Designing a minibinder against a DUF371 domain-containing protein, mutant by mutant

The target is a DUF371 domain-containing protein, and the binder is a minibinder of 81 residues.

Target sequence: MDDAHTETVRARGHENVRGEHESTFEVTSDDWLTPAGDCILAVDADRTPADFSAEFVAACRDRNTTITARLEVAPVGSNGEAEPLVETITGRGDPELTFESDRSLVGRTSDYVDDRTVLVEADSAAVDVDRELVAALAEGADVTLTLTVE

Starting binder sequence: GTIDSSFDPKTRTLTVEKLTGPPSNVPARPLKVPGLPPDGSQPYRFKANGEKYKLVVDLEKKTVSIAAKSNPKKAKTKKLN

Backbone model:
Amino acid sequence: MDDAHTETVRARGHENVRGEHESTFEVTSDDWLTPAGDCILAVDADRTPADFSAEFVAACRDRNTTITARLEVAPVGSNGEAEPLVETITGRGDPELTFESDRSLVGRTSDYVDDRTVLVEADSAAVDVDRELVAALAEGADVTLTLTVE
Amino acid sequence: GTIDSSFDPKTRTLTVEKLTGPPSNVPARPLKVPGLPPDGSQPYRFKANGEKYKLVVDLEKKTVSIAAKSNPKKAKTKKLN
Repeated sequence: MDDAHTETVRARGHENVRGEHESTFEVTSDDWLTPAGDCILAVDADRTPADFSAEFVAACRDRNTTITARLEVAPVGSNGEAEPLVETITGRGDPELTFESDRSLVGRTSDYVDDRTVLVEADSAAVDVDRELVAALAEGADVTLTLTVE
Repeated sequence: GTIDSSFDPKTRTLTVEKLTGPPSNVPARPLKVPGLPPDGSQPYRFKANGEKYKLVVDLEKKTVSIAAKSNPKKAKTKKLN
């Protein structure tokens, strides 16, 4: 079931993941972060907003759409046998979304839009992500981010 | 060490005039970081003396932080006025 309203990004955690930012979350194609970047949940993203399909981007450019970010984290050493840790963050689309960043994606609890922004008025931020999931990311766990627009 | 900076709220631009002390005495010229988001952090990536750095500005927290890639946990952080 391929859905033009779905985009998937594969990334991984990093020892400096803090997940403590109160208004945003971020996934980056960079291979490193500093603890000051405490919105960043994952590095080494294999795709960025600039890689997303035109159909997905067009669907997101509507303030009446719902955009859901689903993080699935495979705990280190599980070999795929344990159930993944899952977090879902929901926000909305906006006509001003550009999807032009080739470095990172950001979800925001505000309505601010820049080239990294993929959803606005999110119901939660990095600080609200379950601490077991953040701890797994801090151990370098693999993560799959799925963005869905409805 | 110090981070000598000024912020223009009309343009949301931080100008970093001078960085002294560890991790390094950089840059040779002022860094301008325009278009800062009102929420969340904004990384500014640069190289100096063969080393990669991130300058992380967060207008919500009113902080600026710098660290080298070789030692990312040892950051210099200052409050913005």

Every structure and every outcome below is computed by a model; none has been tested in the lab.

Problem: K61 sits in a binder loop. The K61L mutant swaps its long, positively charged side chain for a greasy, uncharged one. Does leucine suit this spot?

Solution: K61L is expected to be a weaker binder than the starting design, which stays the parent. In the parent, K61 forms a salt bridge with the target's D38. L61 can't replace it, and the model shows it making no lasting contact with the target at all. The likely reason is simple: a charge partner is lost and nothing is gained in return.

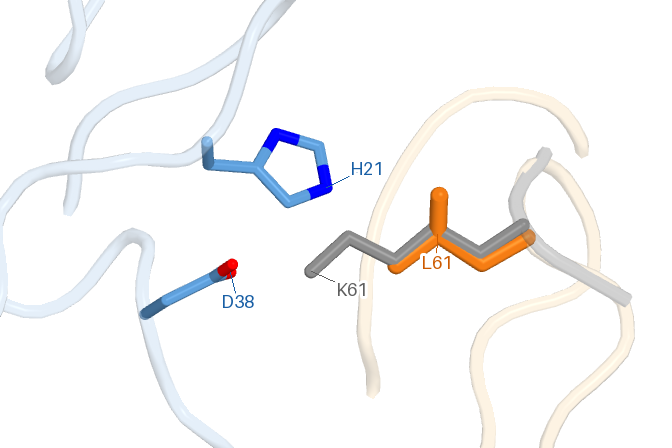
K61L in close-up, with the old side chain gray, the new one orange and the target's H21 and D38 blue. These views use one predicted model apiece and draw its polar contacts as dashes; the text counts only contacts that most of the models share.

Problem: The next mutant, S41W/K69F, puts two large aromatic side chains into the binder at once. S41 is on a strand and K69 is in a loop. Can the interface take both?

Solution: Predicted binding is greatly reduced, and the parent is kept. Before the change, S41 makes a backbone H-bond to the target's R116, while K69 forms a salt bridge with D31 and lies against W32. The model finds no reliable placement for the double mutant, so its new contacts can't be read. F69 can't form the salt bridge, which may contribute, but the pair doesn't show which mutation does the harm.

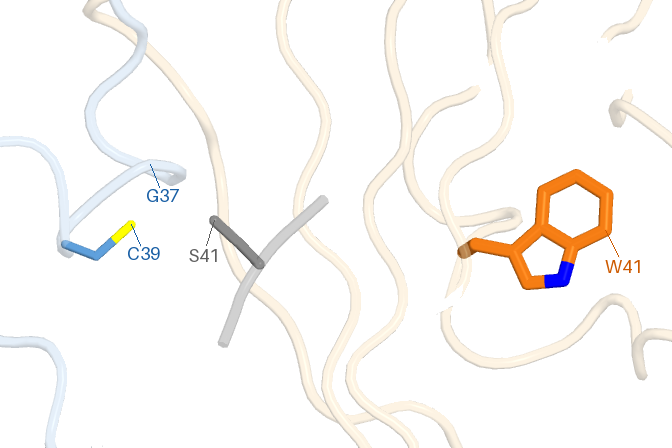
S41W laid onto the parent's pose, near the target's G37 and C39.

Problem: P37 is in a binder loop. P37M trades a compact, rigid residue for a longer, flexible one. Does the extra reach matter?

Solution: Predicted binding is essentially unchanged, so the parent stays. P37 touches the target's Y112. M37 still does, and it also reaches R108, V113 and D114, while the binder's neighboring D39 now leans on Y112 too. The contacts alone don't explain why this wider reach brings no predicted gain. It is a useful reminder that more contacts need not mean a better binder.

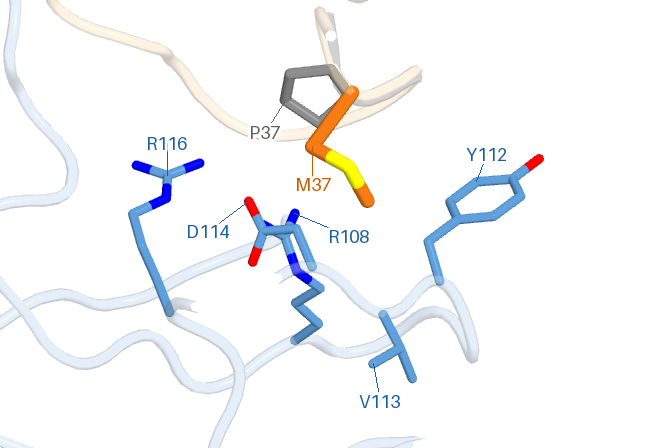
P37M beside the target's R108, Y112, V113, D114 and R116.

Problem: D58 lies on a binder strand. D58S keeps the side chain small and polar but removes its negative charge. Is polarity enough here?

Solution: No, D58S is a poorer predicted binder, and the parent is retained. D58 has an H-bond to the target's H21, and S58 makes no stable contact in its place. The backbone H-bonds from D39 to R108 and from S41 to R116 also disappear, though K73 picks up a contact with P35. Serine is shorter than aspartate, so it may simply fall short of H21.

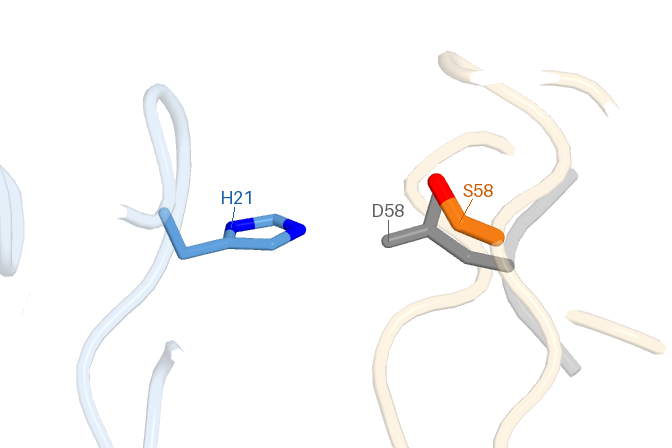
D58S next to the target's H21.

Problem: K69 comes up again, this time alone. K69M keeps a long, flexible side chain but drops the charge. How much does that charge count for?

Solution: Predicted affinity decreases sharply, and K69 stays in the parent. The lysine pairs its charge with the target's D31 while resting against W32. Methionine could in principle still lie along W32, but it can't form a salt bridge. The model has no trustworthy pose for this mutant, so the new contacts are unknown; losing the charge pair is a plausible part of the cause.

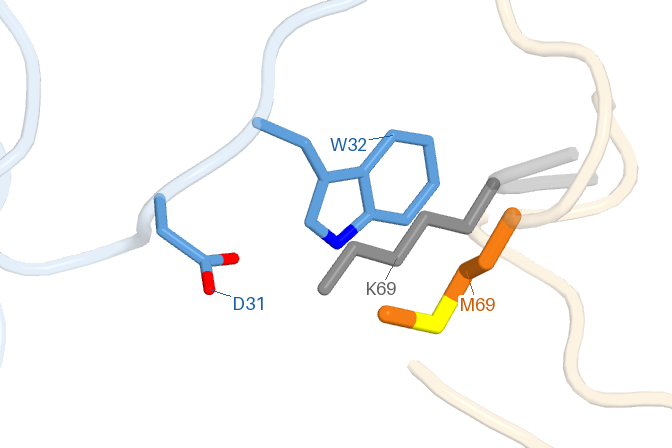
K69M near the target's D31 and W32.

Problem: The S41V/P72S mutant makes a strand residue greasier and a loop residue more polar. How does the pair fare?

Solution: The double mutant is expected to be a stronger binder, and both mutations carry forward into a new parent. V41 keeps the backbone H-bond to the target's R116 and adds contacts with G37 and C39. At position 72, proline touches W32 and T34; serine stays against W32, gives up T34 and gains an H-bond to N16. The binder's K73 loses its own contact with N16. Both new side chains appear to suit their surroundings, but this mutant can't divide the credit between them.

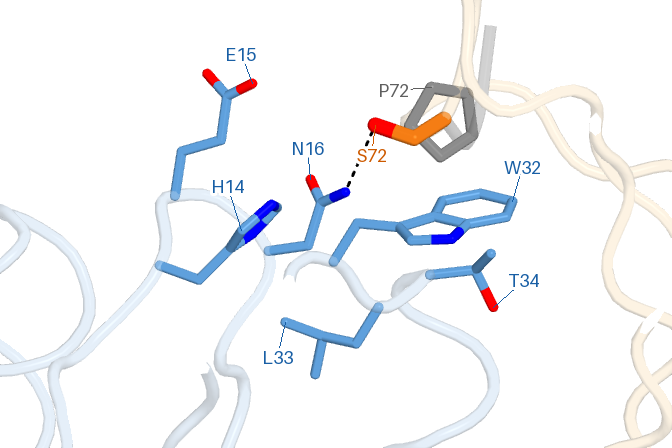
P72S with the target's H14, E15, N16, W32, L33 and T34.

Problem: K54 sits on a binder strand. K54M replaces its charged end with an uncharged, flexible side chain. Is the charge needed?

Solution: K54M is a better predicted binder and becomes the parent. The lysine has a good deal to lose: a salt bridge with the target's D30, an H-bond to the backbone of W32, and contact with both residues. M54 gives up the polar links but stays against W32 and adds T34. D30 isn't abandoned, because the binder's R45 still forms a salt bridge with it. That may make the lysine's charge dispensable, leaving methionine free to serve as a greasy partner for W32. Elsewhere, P43 gains a backbone H-bond to R103, and V41 loses its contact with G37.

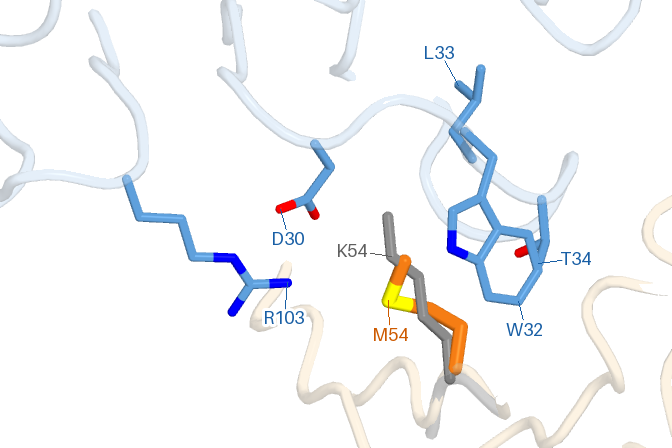
K54M near the target's D30, W32, L33, T34 and R103.

Problem: K69Y tries a side chain that is aromatic but also carries a polar group. Can tyrosine do lysine's job in this loop?

Solution: Predicted binding is reduced, so K69 remains. Unlike the methionine mutant, this one has a readable pose. Y69 still rests against the target's W32, but the salt bridge with D31 is gone. The aromatic contact apparently doesn't make up for the missing positive charge.

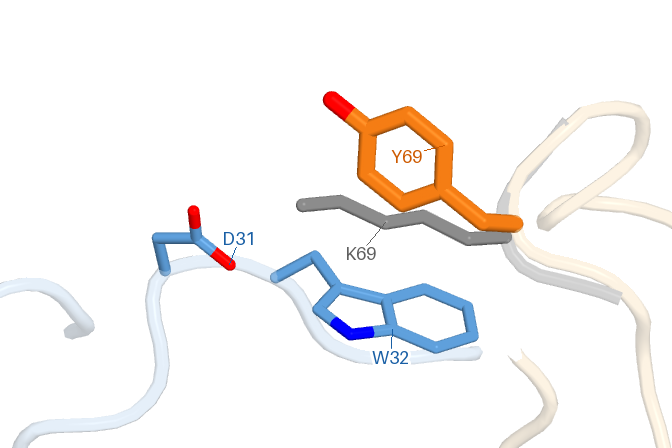
K69Y near the target's D31 and W32.

Problem: D58W/K69A changes two positions in opposite directions, with a much larger side chain on the strand and a much smaller one in the loop. What does the combination do?

Solution: It is expected to be a far weaker binder, and the parent is unchanged. D58 has its H-bond to the target's H21, though it also sits near the like-charged D38. W58 moves away from that polar role and touches A36 instead. A69 still meets W32 but loses the salt bridge with D31. The binder's G40 gains a backbone H-bond to H21, while E60 loses its H-bond to S23. Two polar links vanish at the mutated positions, a likely cost, but their shares can't be separated.

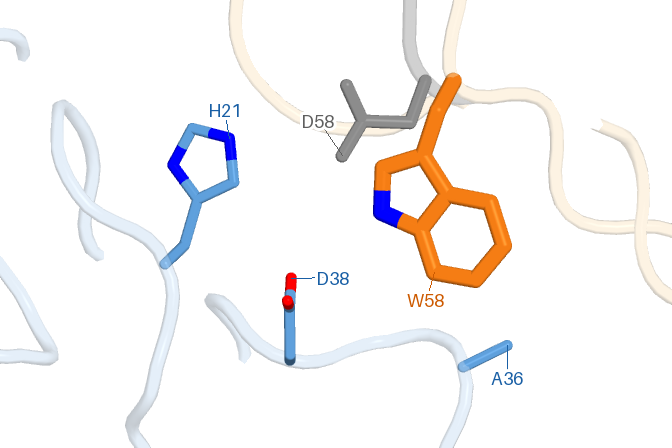
D58W beside the target's H21, A36 and D38.

Problem: V41S puts the original serine back on the strand while leaving the parent's other mutations in place. Was valine pulling its weight?

Solution: It seems so: V41S is a poorer predicted binder, and V41 stays. Both residues make the backbone H-bond to the target's R116, so that link can't account for the difference. What goes missing is valine's contact with C39. Serine is smaller and more polar, and probably fills this spot less well. This single mutation supports valine's share in the earlier paired improvement.

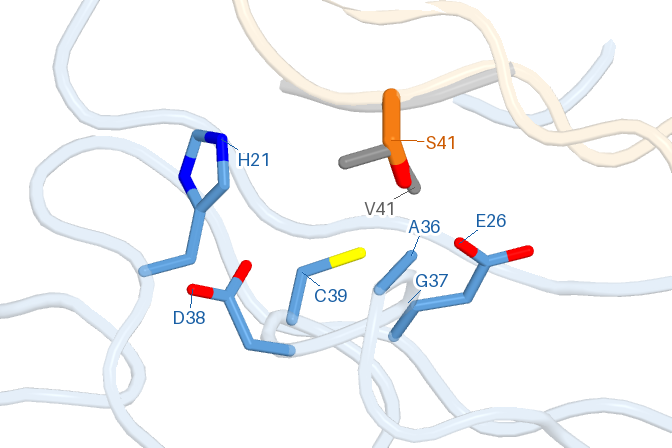
V41S with the target's H21, E26, A36, G37, D38 and C39.

Problem: D39 is in a binder loop. D39S keeps a small polar side chain but removes the negative charge. Will it hold?

Solution: Predicted affinity decreases, and D39 is kept. The aspartate forms a salt bridge with the target's R108 and an H-bond to S110, alongside a backbone H-bond to R108. Only the backbone link survives in S39. An uncharged serine can't offer R108 an opposite charge, which fits the predicted loss.

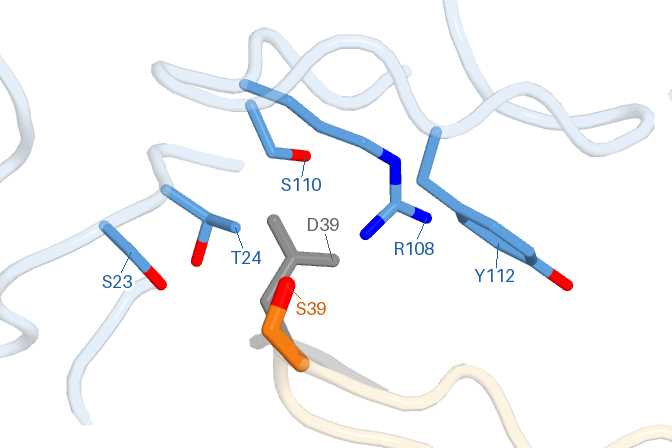
D39S with the target's S23, T24, R108, S110 and Y112.

Problem: V41P/S72P places a proline on the strand and returns the loop position to its original proline. Can both rigid residues be accommodated?

Solution: This mutant is expected to be a weaker binder, and the parent keeps V41 and S72. P41 touches more of the target than valine does, reaching H21 and G37 as well as C39, but the backbone H-bond to R116 is lost. Proline has no backbone NH, so it is often a poor fit on a strand. P72 stays against W32 without serine's H-bond to N16, although K73 now touches N16. Either change could be responsible.

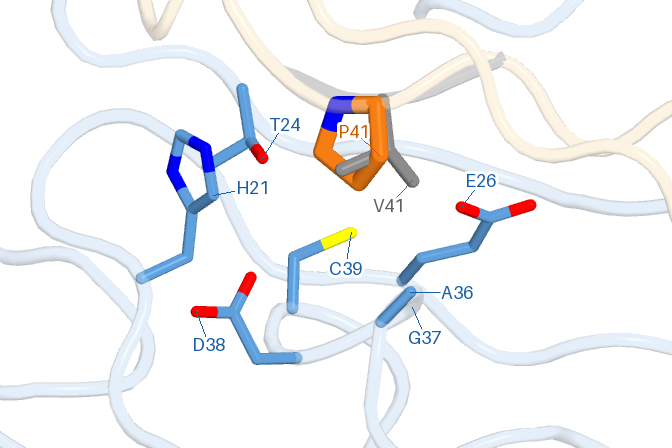
V41P with the target's H21, T24, E26, A36, G37, D38 and C39.

Problem: D39E keeps the negative charge and lengthens the side chain slightly. Is the charge all that matters in this loop?

Solution: Apparently not, since predicted binding is reduced and D39 stays. E39 retains the salt bridge and backbone H-bond with the target's R108 and the H-bond to S110, and even adds contact with Y112. The listed contacts therefore don't explain the drop. The extra length may fit less comfortably, but that is only a guess.

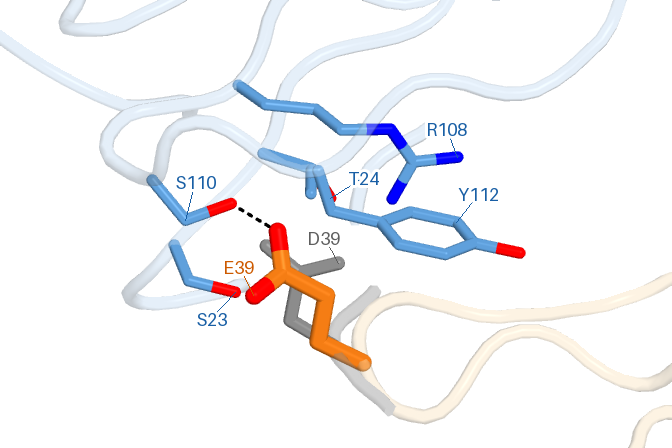
D39E with the target's S23, T24, R108, S110 and Y112.

Problem: E60 is in a binder loop. E60Y exchanges a negative charge for a broad aromatic side chain with a polar tip. Which suits the target better?

Solution: Tyrosine does, by prediction: E60Y is a better predicted binder and becomes the parent. E60 makes a single H-bond to the target's S23. Y60 spreads across H21, E22 and S23 and forms an H-bond to E22. The binder's D39 shifts as well, moving its backbone H-bond from R108 to S23 and touching R108 and S110. A larger contact surface, without a negative charge beside E22, probably helps.

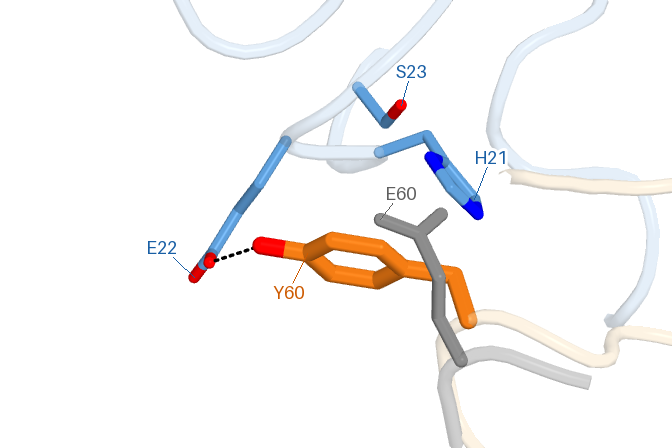
E60Y against the target's H21, E22 and S23.

Problem: P37N/K69R makes one loop residue more polar and swaps one positive charge for another. Do these milder changes pass?

Solution: They don't; the double mutant is a poorer predicted binder, and the parent stands. N37 still touches the target's Y112, and R69 keeps both the salt bridge with D31 and the contact with W32. Elsewhere, D39 loses contact with R108 and S110 but gains Y112, Q42 loses its H-bond to R116, V41 regains G37, and A67 gains T34. Those side losses may matter, but the contacts don't show which mutation is to blame.

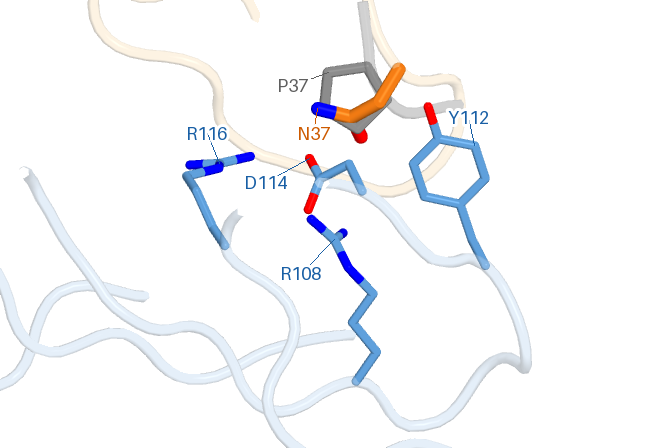
P37N near the target's R108, Y112, D114 and R116.

Problem: V56 is a modest greasy residue on a binder strand. V56W offers far more surface. Does the target have room for it?

Solution: Predicted binding is greatly reduced, and V56 is kept. Valine touches only the target's A36. W56 reaches L33, T34, A36, G37 and I40 and adds an H-bond to T34, yet P43 loses its backbone H-bond to R103 and M54 loses T34. The bulky ring may gain its own contacts by disturbing its neighbors.

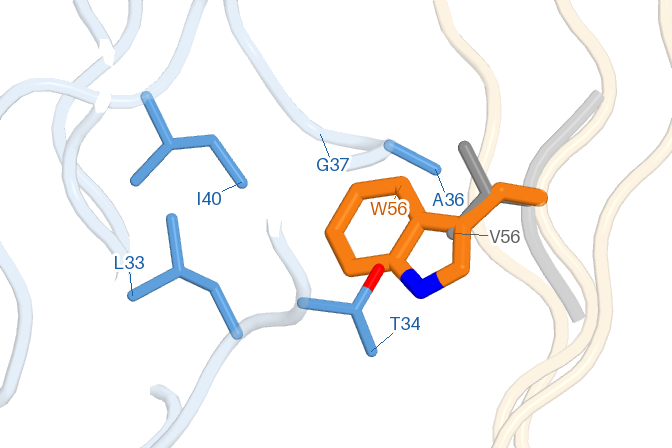
V56W with the target's L33, T34, A36, G37 and I40.

The best design is therefore the E60Y parent, which carries S41V/K54M/E60Y/P72S and is predicted to bind far better than the start.

Final binder sequence: GTIDSSFDPKTRTLTVEKLTGPPSNVPARPLKVPGLPPDGVQPYRFKANGEKYMLVVDLYKKTVSIAAKSNSKKAKTKKLN

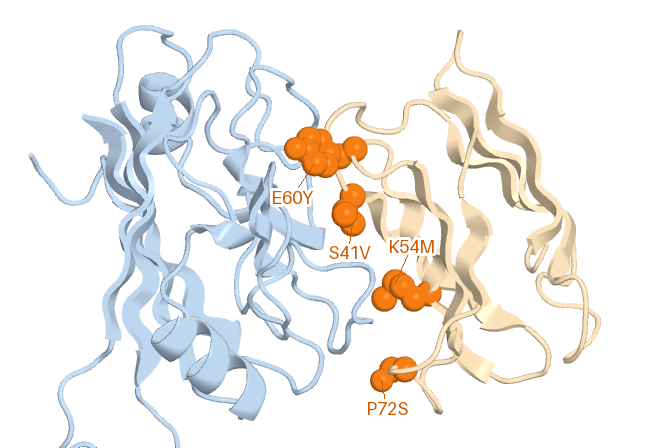
The whole final complex, target pale blue and binder pale orange, with the side chains changed from the start (V41, M54, Y60 and S72) as orange spheres.

What does this target want from a binder? The predictions favor charges placed opposite its own. K69 faces D31 and W32, and every replacement tried there did worse, though phenylalanine, alanine and arginine were tested only alongside other mutations. K61 opposite D38 is also worth keeping over leucine. At position 39, facing R108 and S110, aspartate is preferred to both serine and the longer glutamate. D58, next to H21, is favored over serine; tryptophan there failed only in a pair.

Elsewhere, the predictions favor fitted, less charged side chains: valine at 41 near C39, methionine at 54 against W32, and tyrosine at 60 across H21, E22 and S23. Serine at 72, near N16 and W32, looks promising but was never isolated. Position 37, by Y112, tolerates methionine without benefit.

What the predictions advise against is dropping a charge that has no stand-in, and forcing bulk into the strand at 56, where valine suits A36 better than tryptophan. Contact lists also need caution: several mutants touched more of the target and still came out no better, or worse.